# Reading an antibody interface with Cupin

A glutamate on a loop of the target, Cupin, lies where the two chains of an antibody Fv meet. Nearby are other acidic residues and a largely nonpolar patch.

Target: MSPFIHTDQIESKTLFPGFHARMVHTDGLTIAHFRIEKGCILPLHDHPHEQVSNIIEGTLELTVGEETLACTPGTVVTIPGNTPHSAVALTDCYVIDIFRPVREDYR

Starting design: VH: QVQLVQSGAEVKKPGASVKVSCKASGYTFLLYSMHWVRQAPGQGLEWMGRIFPLGGSTKYAPRLQDRVTMTRDTSTSTVYMELSSLRSEDTAVYYCARMVQGQGFDYWGQGTTVTVSS VL: DVVMTQSPLSLPVTLGQPASISCKSSQSLVLSNGSTILHWFQQRPGQSPRRLIYKVSNRDSGVPDRFSGSGSGTDFTLKISRVEAEDVGVYYCMQRVDEVLTFGQGTRLEIK

Predicted starting complex, target first:
């Protein structure tokens, strides 16, 4: 298997309404390239995986625990495992999420 | 219009279990966590726990976590609270309440009276 | 657990007079982002509780401006500038510094 993967060749999956992901899985990580539609909401939830969200384009209002920030490009958000979080896309967004361990439920 | 409609009153014996339902309507069920709060006769409010409808993750008050189970059914927009090994001190009105993150409970169910007596 | 202590527990008030209810927490309710997660609820006789004030001082929709909240850190106050008959009931403060929520004991407001 080639170590070089272009995301344009990966099938997009809709994981929640307005949240479209192209995903790469390694032995230890899942990397998800999200295109998120303006106005869409990812409701409050948690999971055991540690998550790092990288805001590349747009403004994503992210709530982690009781803290909320309108995250702009260049913002990196670290979300420990089992930490409740939610999101609201204030614009169309492009976000790269990294999960550890692998999100087997996304495969 | 937001409504939280709970199941009817229950009379139970010590050692039994009770399961109370809370049907939500008038809003997008997945967007808000649901909490349970109880109130013994003449007493104050006691938080029991919460469930996130997305994914079903729960957190319970430490004092109750060995006896309480919360579940939900997204197809019916209904949350359930089950309390096992009932004792007389569990006699209370049980409320479901919707939480707005950072802002507390904006809507409450009508309450369900559970009476535990021998 | 964060302990919430209200005083007084019983508050007889003459109609039209002010009322003040204290709520003190066993630890700071200020989050790292500066927000203070302290809310007030009213329970009228025979009714479910309702939210009055959230985040210390923000009145909920439909709550008259005679209700105000204030405080910081561990010391919080709910004030009613002129008590009306419809204000009879029990008032609770509540915190959510972490995922475990706790209420104060309640303050029963009555018209004397």
């Amino acid at each position: 298997m080639s170590p070089f993967i272009h995301t344009d060749q990966i099938e997009s999956k809709t994981l929640f309404p307005g949240f479209h992901a192209r995903m790469v899985h390694t032995d230890g990580l899942t990397i998800a390239h999200f295109r998120i539609e303006k106005g869409c909401i990812l409701p409050l939830h948690d999971h055991p995986h540690e998550q790092v969200s990288n805001i590349i384009e747009g403004t994503l209002e992210l709530t982690v625990g009781e803290e909320t920030l309108a995250c702009t490009p260049g913002t990196v958000v670290t979300i420990p495992g089992n930490t409740p979080h939610s999101a609201v896309a204030l614009t169309d967004c492009y976000v790269i999420d990294i999960f550890r361990p692998v999100r087997e439920d996304y495969r | 219009q937001v409504q939280l409609v709970q199941s009817g009153a229950e009379v139970k014996k010590p050692g039994a279990s009770v399961k109370v339902s809370c049907k939500a309507s008038g809003y997008t069920f997945l967007l808000y966590s649901m909490h349970w709060v109880r109130q013994a006769p003449g007493q104050g409010l006691e938080w029991m726990g919460r469930i996130f409808p997305l994914g079903g993750s729960t957190k319970y008050a430490p004092r109750l976590q060995d006896r309480v189970t919360m579940t939900r059914d997204t197809s019916t927009s209904t949350v359930y609270m089950e309390l096992s090994s009932l004792r007389s001190e569990d006699t209370a009105v049980y409320y479901c309440a919707r939480m707005v993150q950072g802002q507390g409970f904006d809507y409450w169910g009508q309450g369900t009276t559970v009476t535990v007596s021998s | 657990d964060v302990v919430m202590t209200q005083s007084p527990l019983s508050l007889p008030v003459t109609l039209g007079q002010p009322a003040s209810i204290s709520c003190k927490s066993s630890q700071s309710l200020v989050l790292s982002n500066g927000s203070t997660i302290l809310h007030w609820f009213q329970q009228r006789p025979g009714q479910s509780p309702r939210r009055l004030i959230y985040k210390v001082s923000n009145r909920d929709s439909g709550v008259p401006d005679r209700f105000s909240g204030s405080g910081s850190g561990t010391d919080f106050t709910l004030k009613i500038s002129r008590v009306e008959a419809e204000d009879v009931g029990v008032y609770y403060c509540m915190q959510r510094v972490d995922e475990v929520l706790t209420f104060g004991q309640g303050t029963r407001l009555e018209i004397k």

Numbering is sequential along each chain. Binder residues are labeled VH or VL, and the glutamate is target E66. All structures and binding effects here are computed estimates that would need checking by experiment. Each mutant is built on the running best, initially the starting design, and compared with it.

## 1. VH F52N/S57K

VH F52 rests against target L44, H45, D46 and P84, and VH S57 hydrogen-bonds to target D46. What happens with asparagine and lysine in their places?

Predicted affinity falls sharply, and no reliable pose emerges. Lysine could in principle pair with the aspartate, but losing the nonpolar ring may outweigh that. Neither mutation can be blamed alone.

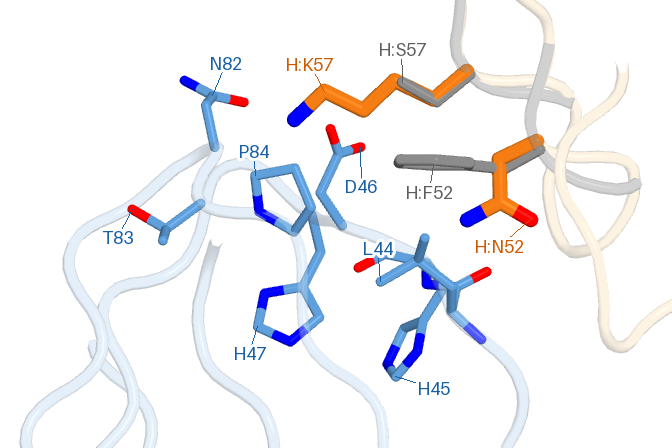
VH F52N/S57K is overlaid on the earlier pose, with old side chains gray, new ones orange and target residues, including L44, D46 and P84, blue. Dashes in these pictures mark polar contacts in a single prediction; some don't hold up in repeat predictions, and the text doesn't count them.

## 2. VH L31F/Q101L

VH L31 touches target I41 and P43, while VH Q101 hydrogen-bonds to target E66 and the backbone of target G65. How do phenylalanine and leucine fare?

The predicted effect is negative, with the binding geometry uncertain. Leucine cannot make glutamine's side-chain hydrogen bonds, though the bulkier phenylalanine may also contribute.

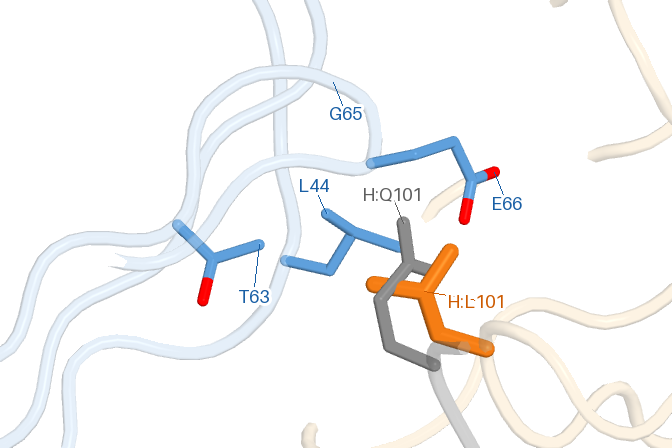
VH Q101L is shown with target L44, T63, G65 and E66.

## 3. VH F52L/L54Y

VH F52 covers target L44, H45, D46 and P84, and VH L54 meets target F16, P43 and H45. What if the former shrinks and the latter becomes aromatic?

Predicted affinity rises greatly, making this the running best. Both positions keep their partners, while VH L30 gains contact with target P43 and VL I37 with target E66. Leucine may fit this surface better than a rigid ring, although the mutations are not separated here.

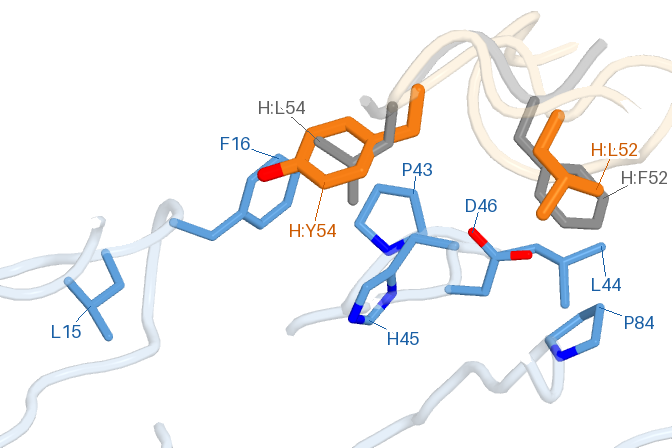
VH F52L/L54Y appears beside target F16, P43, L44, H45, D46 and P84.

## 4. VH G102R

VH G102 hydrogen-bonds through its backbone to target E66. What does arginine do beside this acid?

It is predicted to be deleterious. Arginine lies against target E66 without forming a salt bridge. VH Q101 loses its contacts with target L44 and E66, and VH L52 loses target D46, suggesting that the added bulk displaces its neighbors.

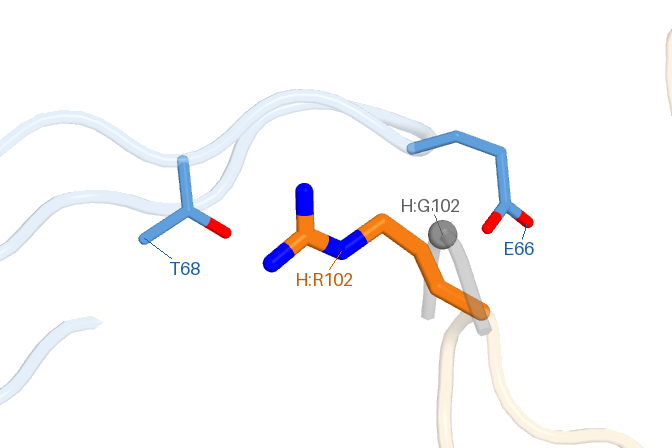
VH G102R is drawn with target E66 and T68.

## 5. VH L52Q with VL N33Y

VH L52 contacts target L44, H45, D46 and P84. VL N33 touches target E67 and makes a backbone hydrogen bond to it. How do glutamine and tyrosine compare?

Predicted affinity decreases steeply, leaving no dependable pose. A polar amide may suit the target's leucine and proline poorly, or tyrosine may crowd the VL loop.

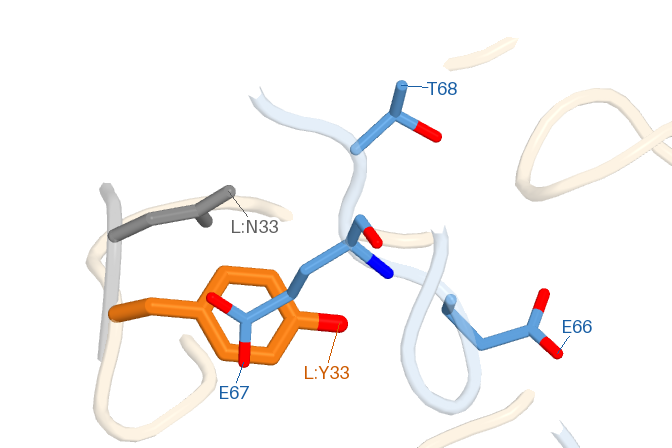
VL N33Y is overlaid on the earlier pose near target E66, E67 and T68.

## 6. VL R96H/E99F

VL R96 forms a salt bridge with target E66, and VL E99 leans on target P84. What follows from replacing both charged residues?

The pair is predicted to be neutral and is not kept. Histidine hydrogen-bonds to target E66, perhaps partly replacing the bridge, while phenylalanine finds no lasting partner. VH Q101 loses its hydrogen bond to target E66 and VL I37 its contact there, with no evident net cost.

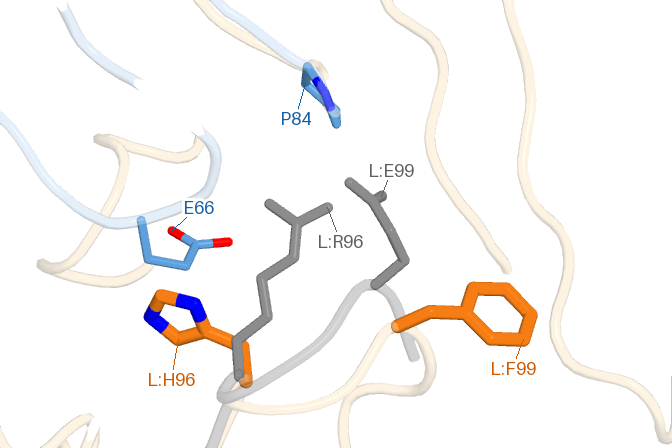
VL R96H/E99F is shown with target E66 and P84.

## 7. VH M99K

VH M99 has no consistent contact with the target. Does lysine make a difference?

The predicted effect is positive, and this mutant becomes the running best. Lysine forms a salt bridge with target E66, while VH Q101 loses its hydrogen bond to that acid. Similar in shape to methionine, lysine probably delivers a complementary charge without crowding.

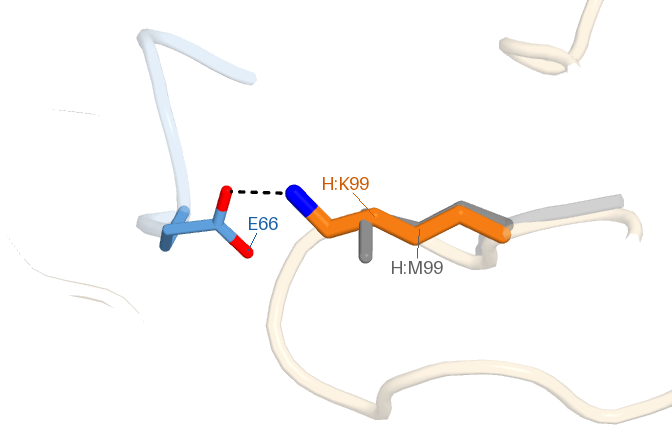
VH M99K appears beside target E66.

## 8. VH G102H

The backbone of VH G102 still bonds to target E66. What happens with histidine here?

Predicted affinity falls a long way. Histidine touches and hydrogen-bonds to target E66, but the VH K99 salt bridge disappears and VH L52 loses target D46 and P84. New contacts elsewhere, including VH L30 with target F16, suggest that the ring forces the binder to shift.

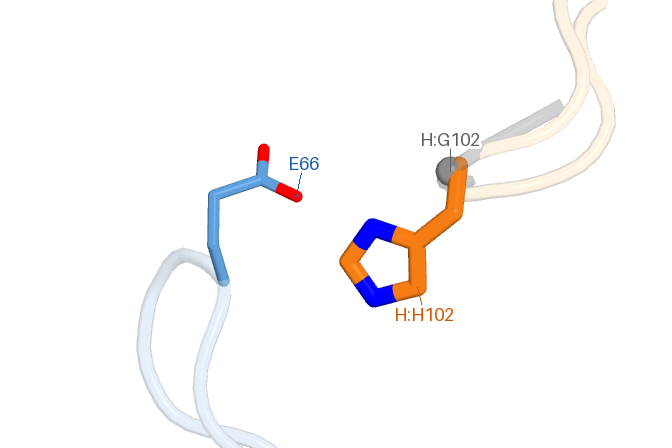
VH G102H is shown near target E66, with the old binder overlaid on the new pose.

## 9. VH Y54F with VL E99F

VH Y54 lies against target F16, P43 and H45, and VL E99 against target P84. What does phenylalanine at both positions do?

Predicted affinity is about unchanged, so the running best stays. VH F54 keeps those partners and adds target L42, while VL F99 makes no stable contact. The tyrosine hydroxyl appears dispensable.

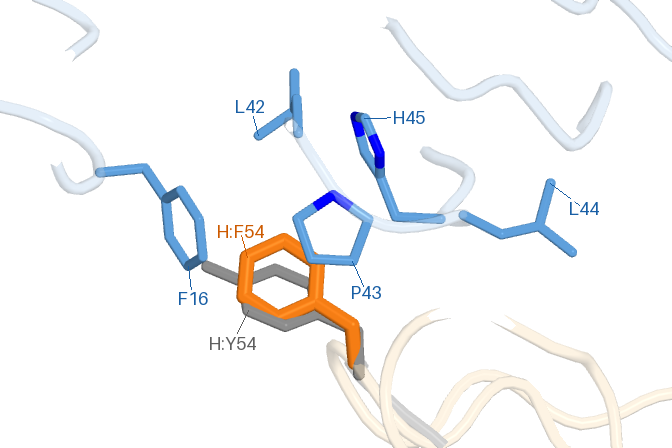
VH Y54F is drawn with target F16, L42, P43 and H45.

## 10. VH Y32I/G102Y

VH Y32 only grazes target L44, and VH G102 offers its backbone to target E66. How do isoleucine and tyrosine fare?

The predicted effect is strongly negative, and the complex cannot be placed with confidence. Crowding at VH 102 would fit the arginine and histidine results, although VH Y32I may share responsibility.

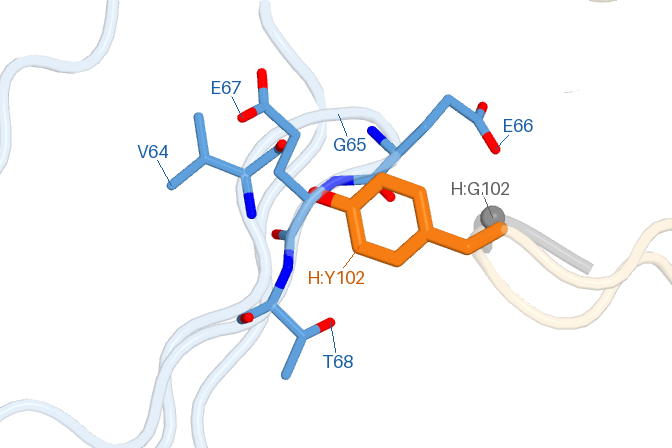
VH G102Y is overlaid on the earlier pose beside target residues V64 through T68.

## 11. VL I37K

VL I37 sits against target E66. What does a positive charge do here?

Predicted affinity decreases. Lysine touches the glutamate but forms no salt bridge, so it may be partly buried without compensation. VH L31 loses target P43 and VL N33 loses its packing against target E67, although VH L30 gains a backbone hydrogen bond with target L44.

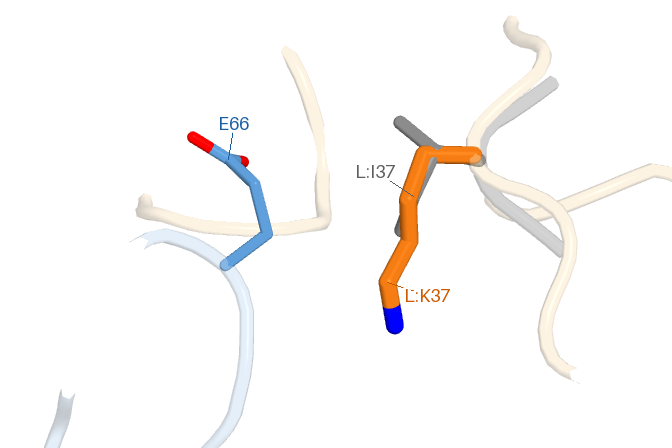
VL I37K appears next to target E66.

## 12. VH Q101L

VH Q101 contacts target L44 and T63 and hydrogen-bonds to the backbone of target G65. What does leucine do as the only mutation?

It is predicted to be highly deleterious. Leucine touches target T63 and E66, but the contact with target L44 and the hydrogen bond are gone. Glutamine's amide probably anchors this loop to the target backbone.

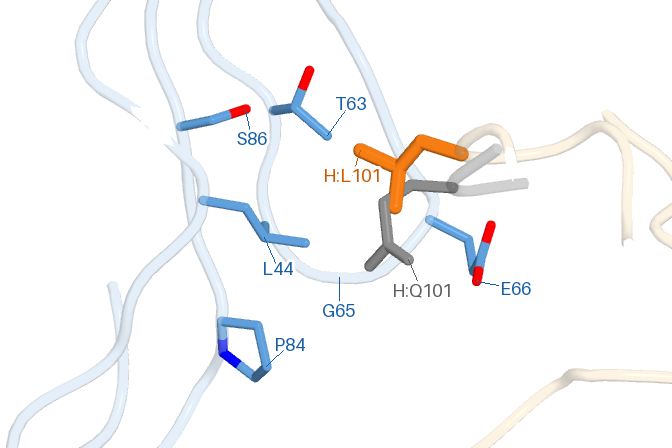
VH Q101L is shown among target L44, T63, G65 and E66.

## 13. VH Y54L with VL L31N

VH Y54 meets target F16, P43 and H45, while VL L31 touches target E67. What happens with leucine and asparagine, respectively?

The predicted effect is neutral, and neither is kept. VH L54 holds the same partners, VL N31 just brushes target E66 and E67, and VH L31 loses target I41. A ring at VH 54 seems optional, hinting that VH F52L mattered more in mutant 3.

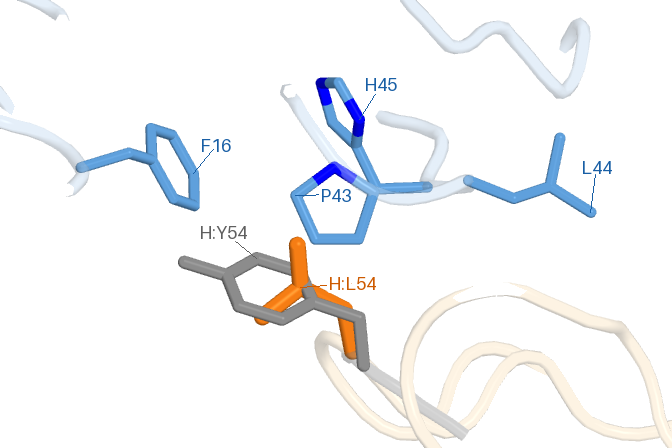
VH Y54L is drawn with target F16, P43, L44 and H45.

## 14. VH L30I/Y54F

VH L30 touches target P43, and VH Y54 contacts target F16, P43 and H45. Do two conservative mutations matter?

Predicted affinity increases, and the pair joins the running best. Both residues keep their partners, so the contacts do not explain the gain. VH Y54F was part of neutral mutant 9, which points toward isoleucine or the combination without isolating either.

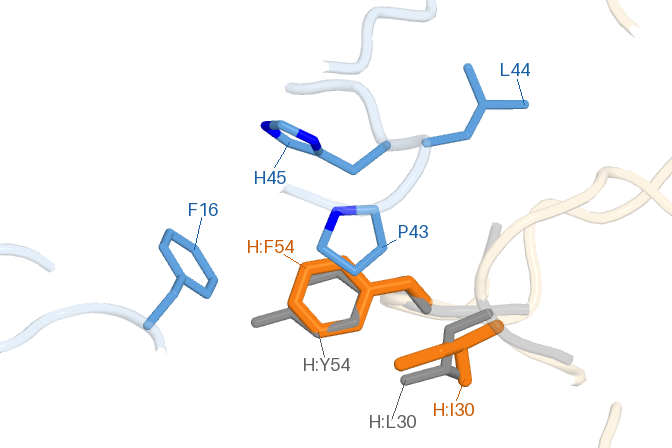
VH L30I/Y54F appears beside target F16, P43, L44 and H45.

## 15. VL I37K

VL I37 still rests on target E66. How does lysine behave in the updated running best?

The mutation is again predicted to be deleterious. Lysine contacts the acid without a salt bridge, VL L31 loses target E66, and VL N33 loses its backbone hydrogen bond to target E67. A poorly placed charge may unsettle this loop.

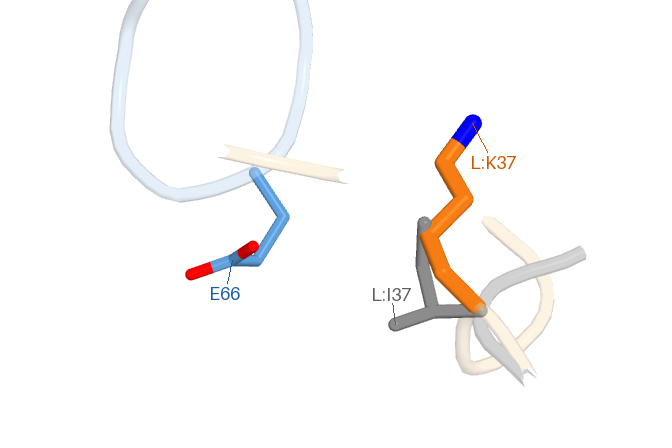
VL I37K is shown with target E66.

## 16. VL E99D

VL E99 lies against target P84. What if the acid is one carbon shorter?

Predicted affinity holds steady, and the running best keeps glutamate. Aspartate scarcely reaches the proline, suggesting that this contact contributes little.

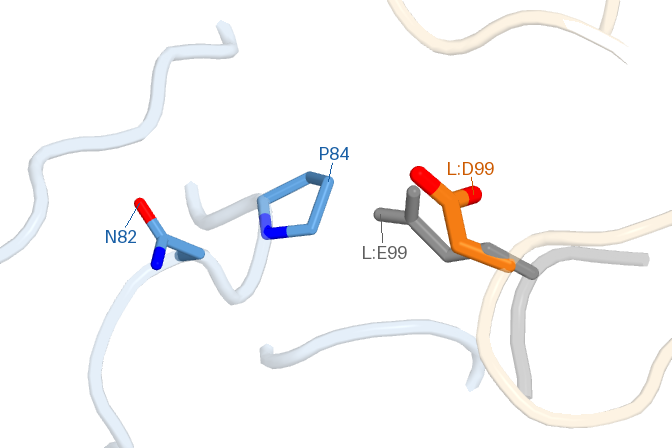
VL E99D is drawn near target N82 and P84.

## 17. VL N33T/R96A

VL N33 touches target E67 and bonds to it through the backbone, while VL R96 forms a salt bridge with target E66. How do threonine and alanine compare?

Together they are predicted to be neutral and are not carried forward. Threonine keeps the old contacts and adds a hydrogen bond to target E67. Alanine gives up the bridge and VL E99 loses target P84, but VH Q101 regains its bond to target E66. Gains may offset losses, or VH K99 may supply enough charge.

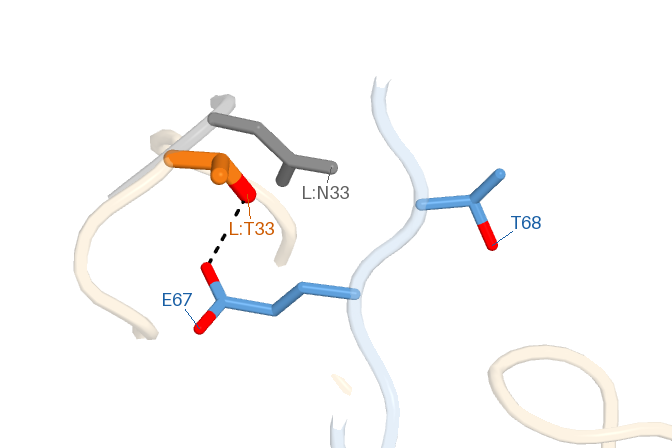
VL N33T appears with target E67 and T68.

## 18. VH L52Y/F54I

VH L52 contacts target L44, H45, D46 and P84, and VH F54 meets target F16, P43 and H45. What if the aromatic and aliphatic roles are exchanged?

Predicted affinity falls heavily, with no trustworthy pose. This roughly reverses mutant 3 and fits the idea that a ring suits VH 52 poorly, although isoleucine may also contribute.

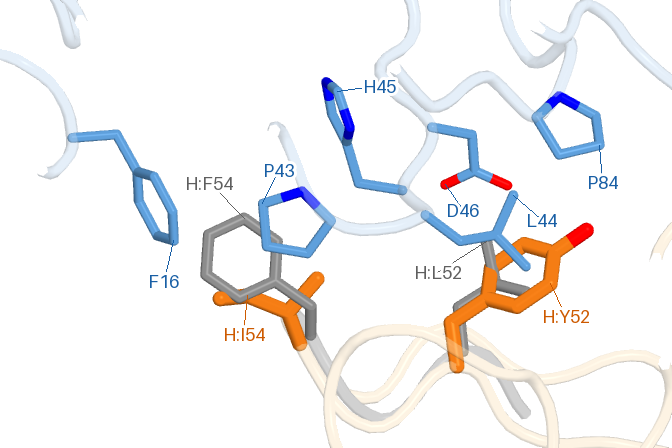
VH L52Y/F54I is shown with target F16, P43, L44, H45, D46 and P84.

## What the predictions favor

The best design overall is mutant 14. It carries VH L30I/F52L/L54F/M99K relative to the start, and its predicted affinity is far higher.

Final design: VH: QVQLVQSGAEVKKPGASVKVSCKASGYTFILYSMHWVRQAPGQGLEWMGRILPFGGSTKYAPRLQDRVTMTRDTSTSTVYMELSSLRSEDTAVYYCARKVQGQGFDYWGQGTTVTVSS VL: DVVMTQSPLSLPVTLGQPASISCKSSQSLVLSNGSTILHWFQQRPGQSPRRLIYKVSNRDSGVPDRFSGSGSGTDFTLKISRVEAEDVGVYYCMQRVDEVLTFGQGTRLEIK

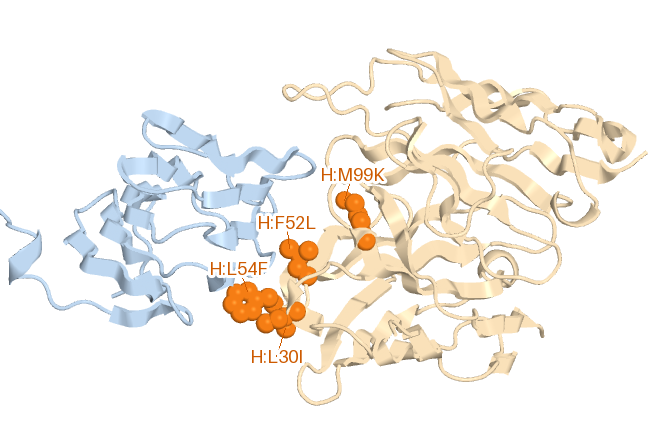
The final complex shows the target in pale blue and the binder in pale orange, with side chains that differ from the start as orange spheres.

Around target G65 and E66, the predictions favor precisely placed polar groups: lysine at VH 99 for a salt bridge, glutamine at VH 101 to bond to the target backbone, and glycine at VH 102 for a close approach. In the modelled complex, VH R50 and S57 also engage target D46, while VL S32 and N33 bond to target E67.

On the patch formed by target F16, P43, L44, H45 and P84, they favor nonpolar side chains, with leucine at VH 52 alongside isoleucine at VH 30 and phenylalanine at VH 54. These preferences come from paired mutations, and VH 54 also accommodates tyrosine or leucine. VL 96 and VL 99 appear tolerant.

The predictions argue against bulk at VH 102, leucine at VH 101, lysine at VL 37 and, less certainly, amides or rings at VH 52. Proximity to target E66 is not enough for an added positive charge: it is predicted to help where it forms a salt bridge and leaves the surrounding packing intact.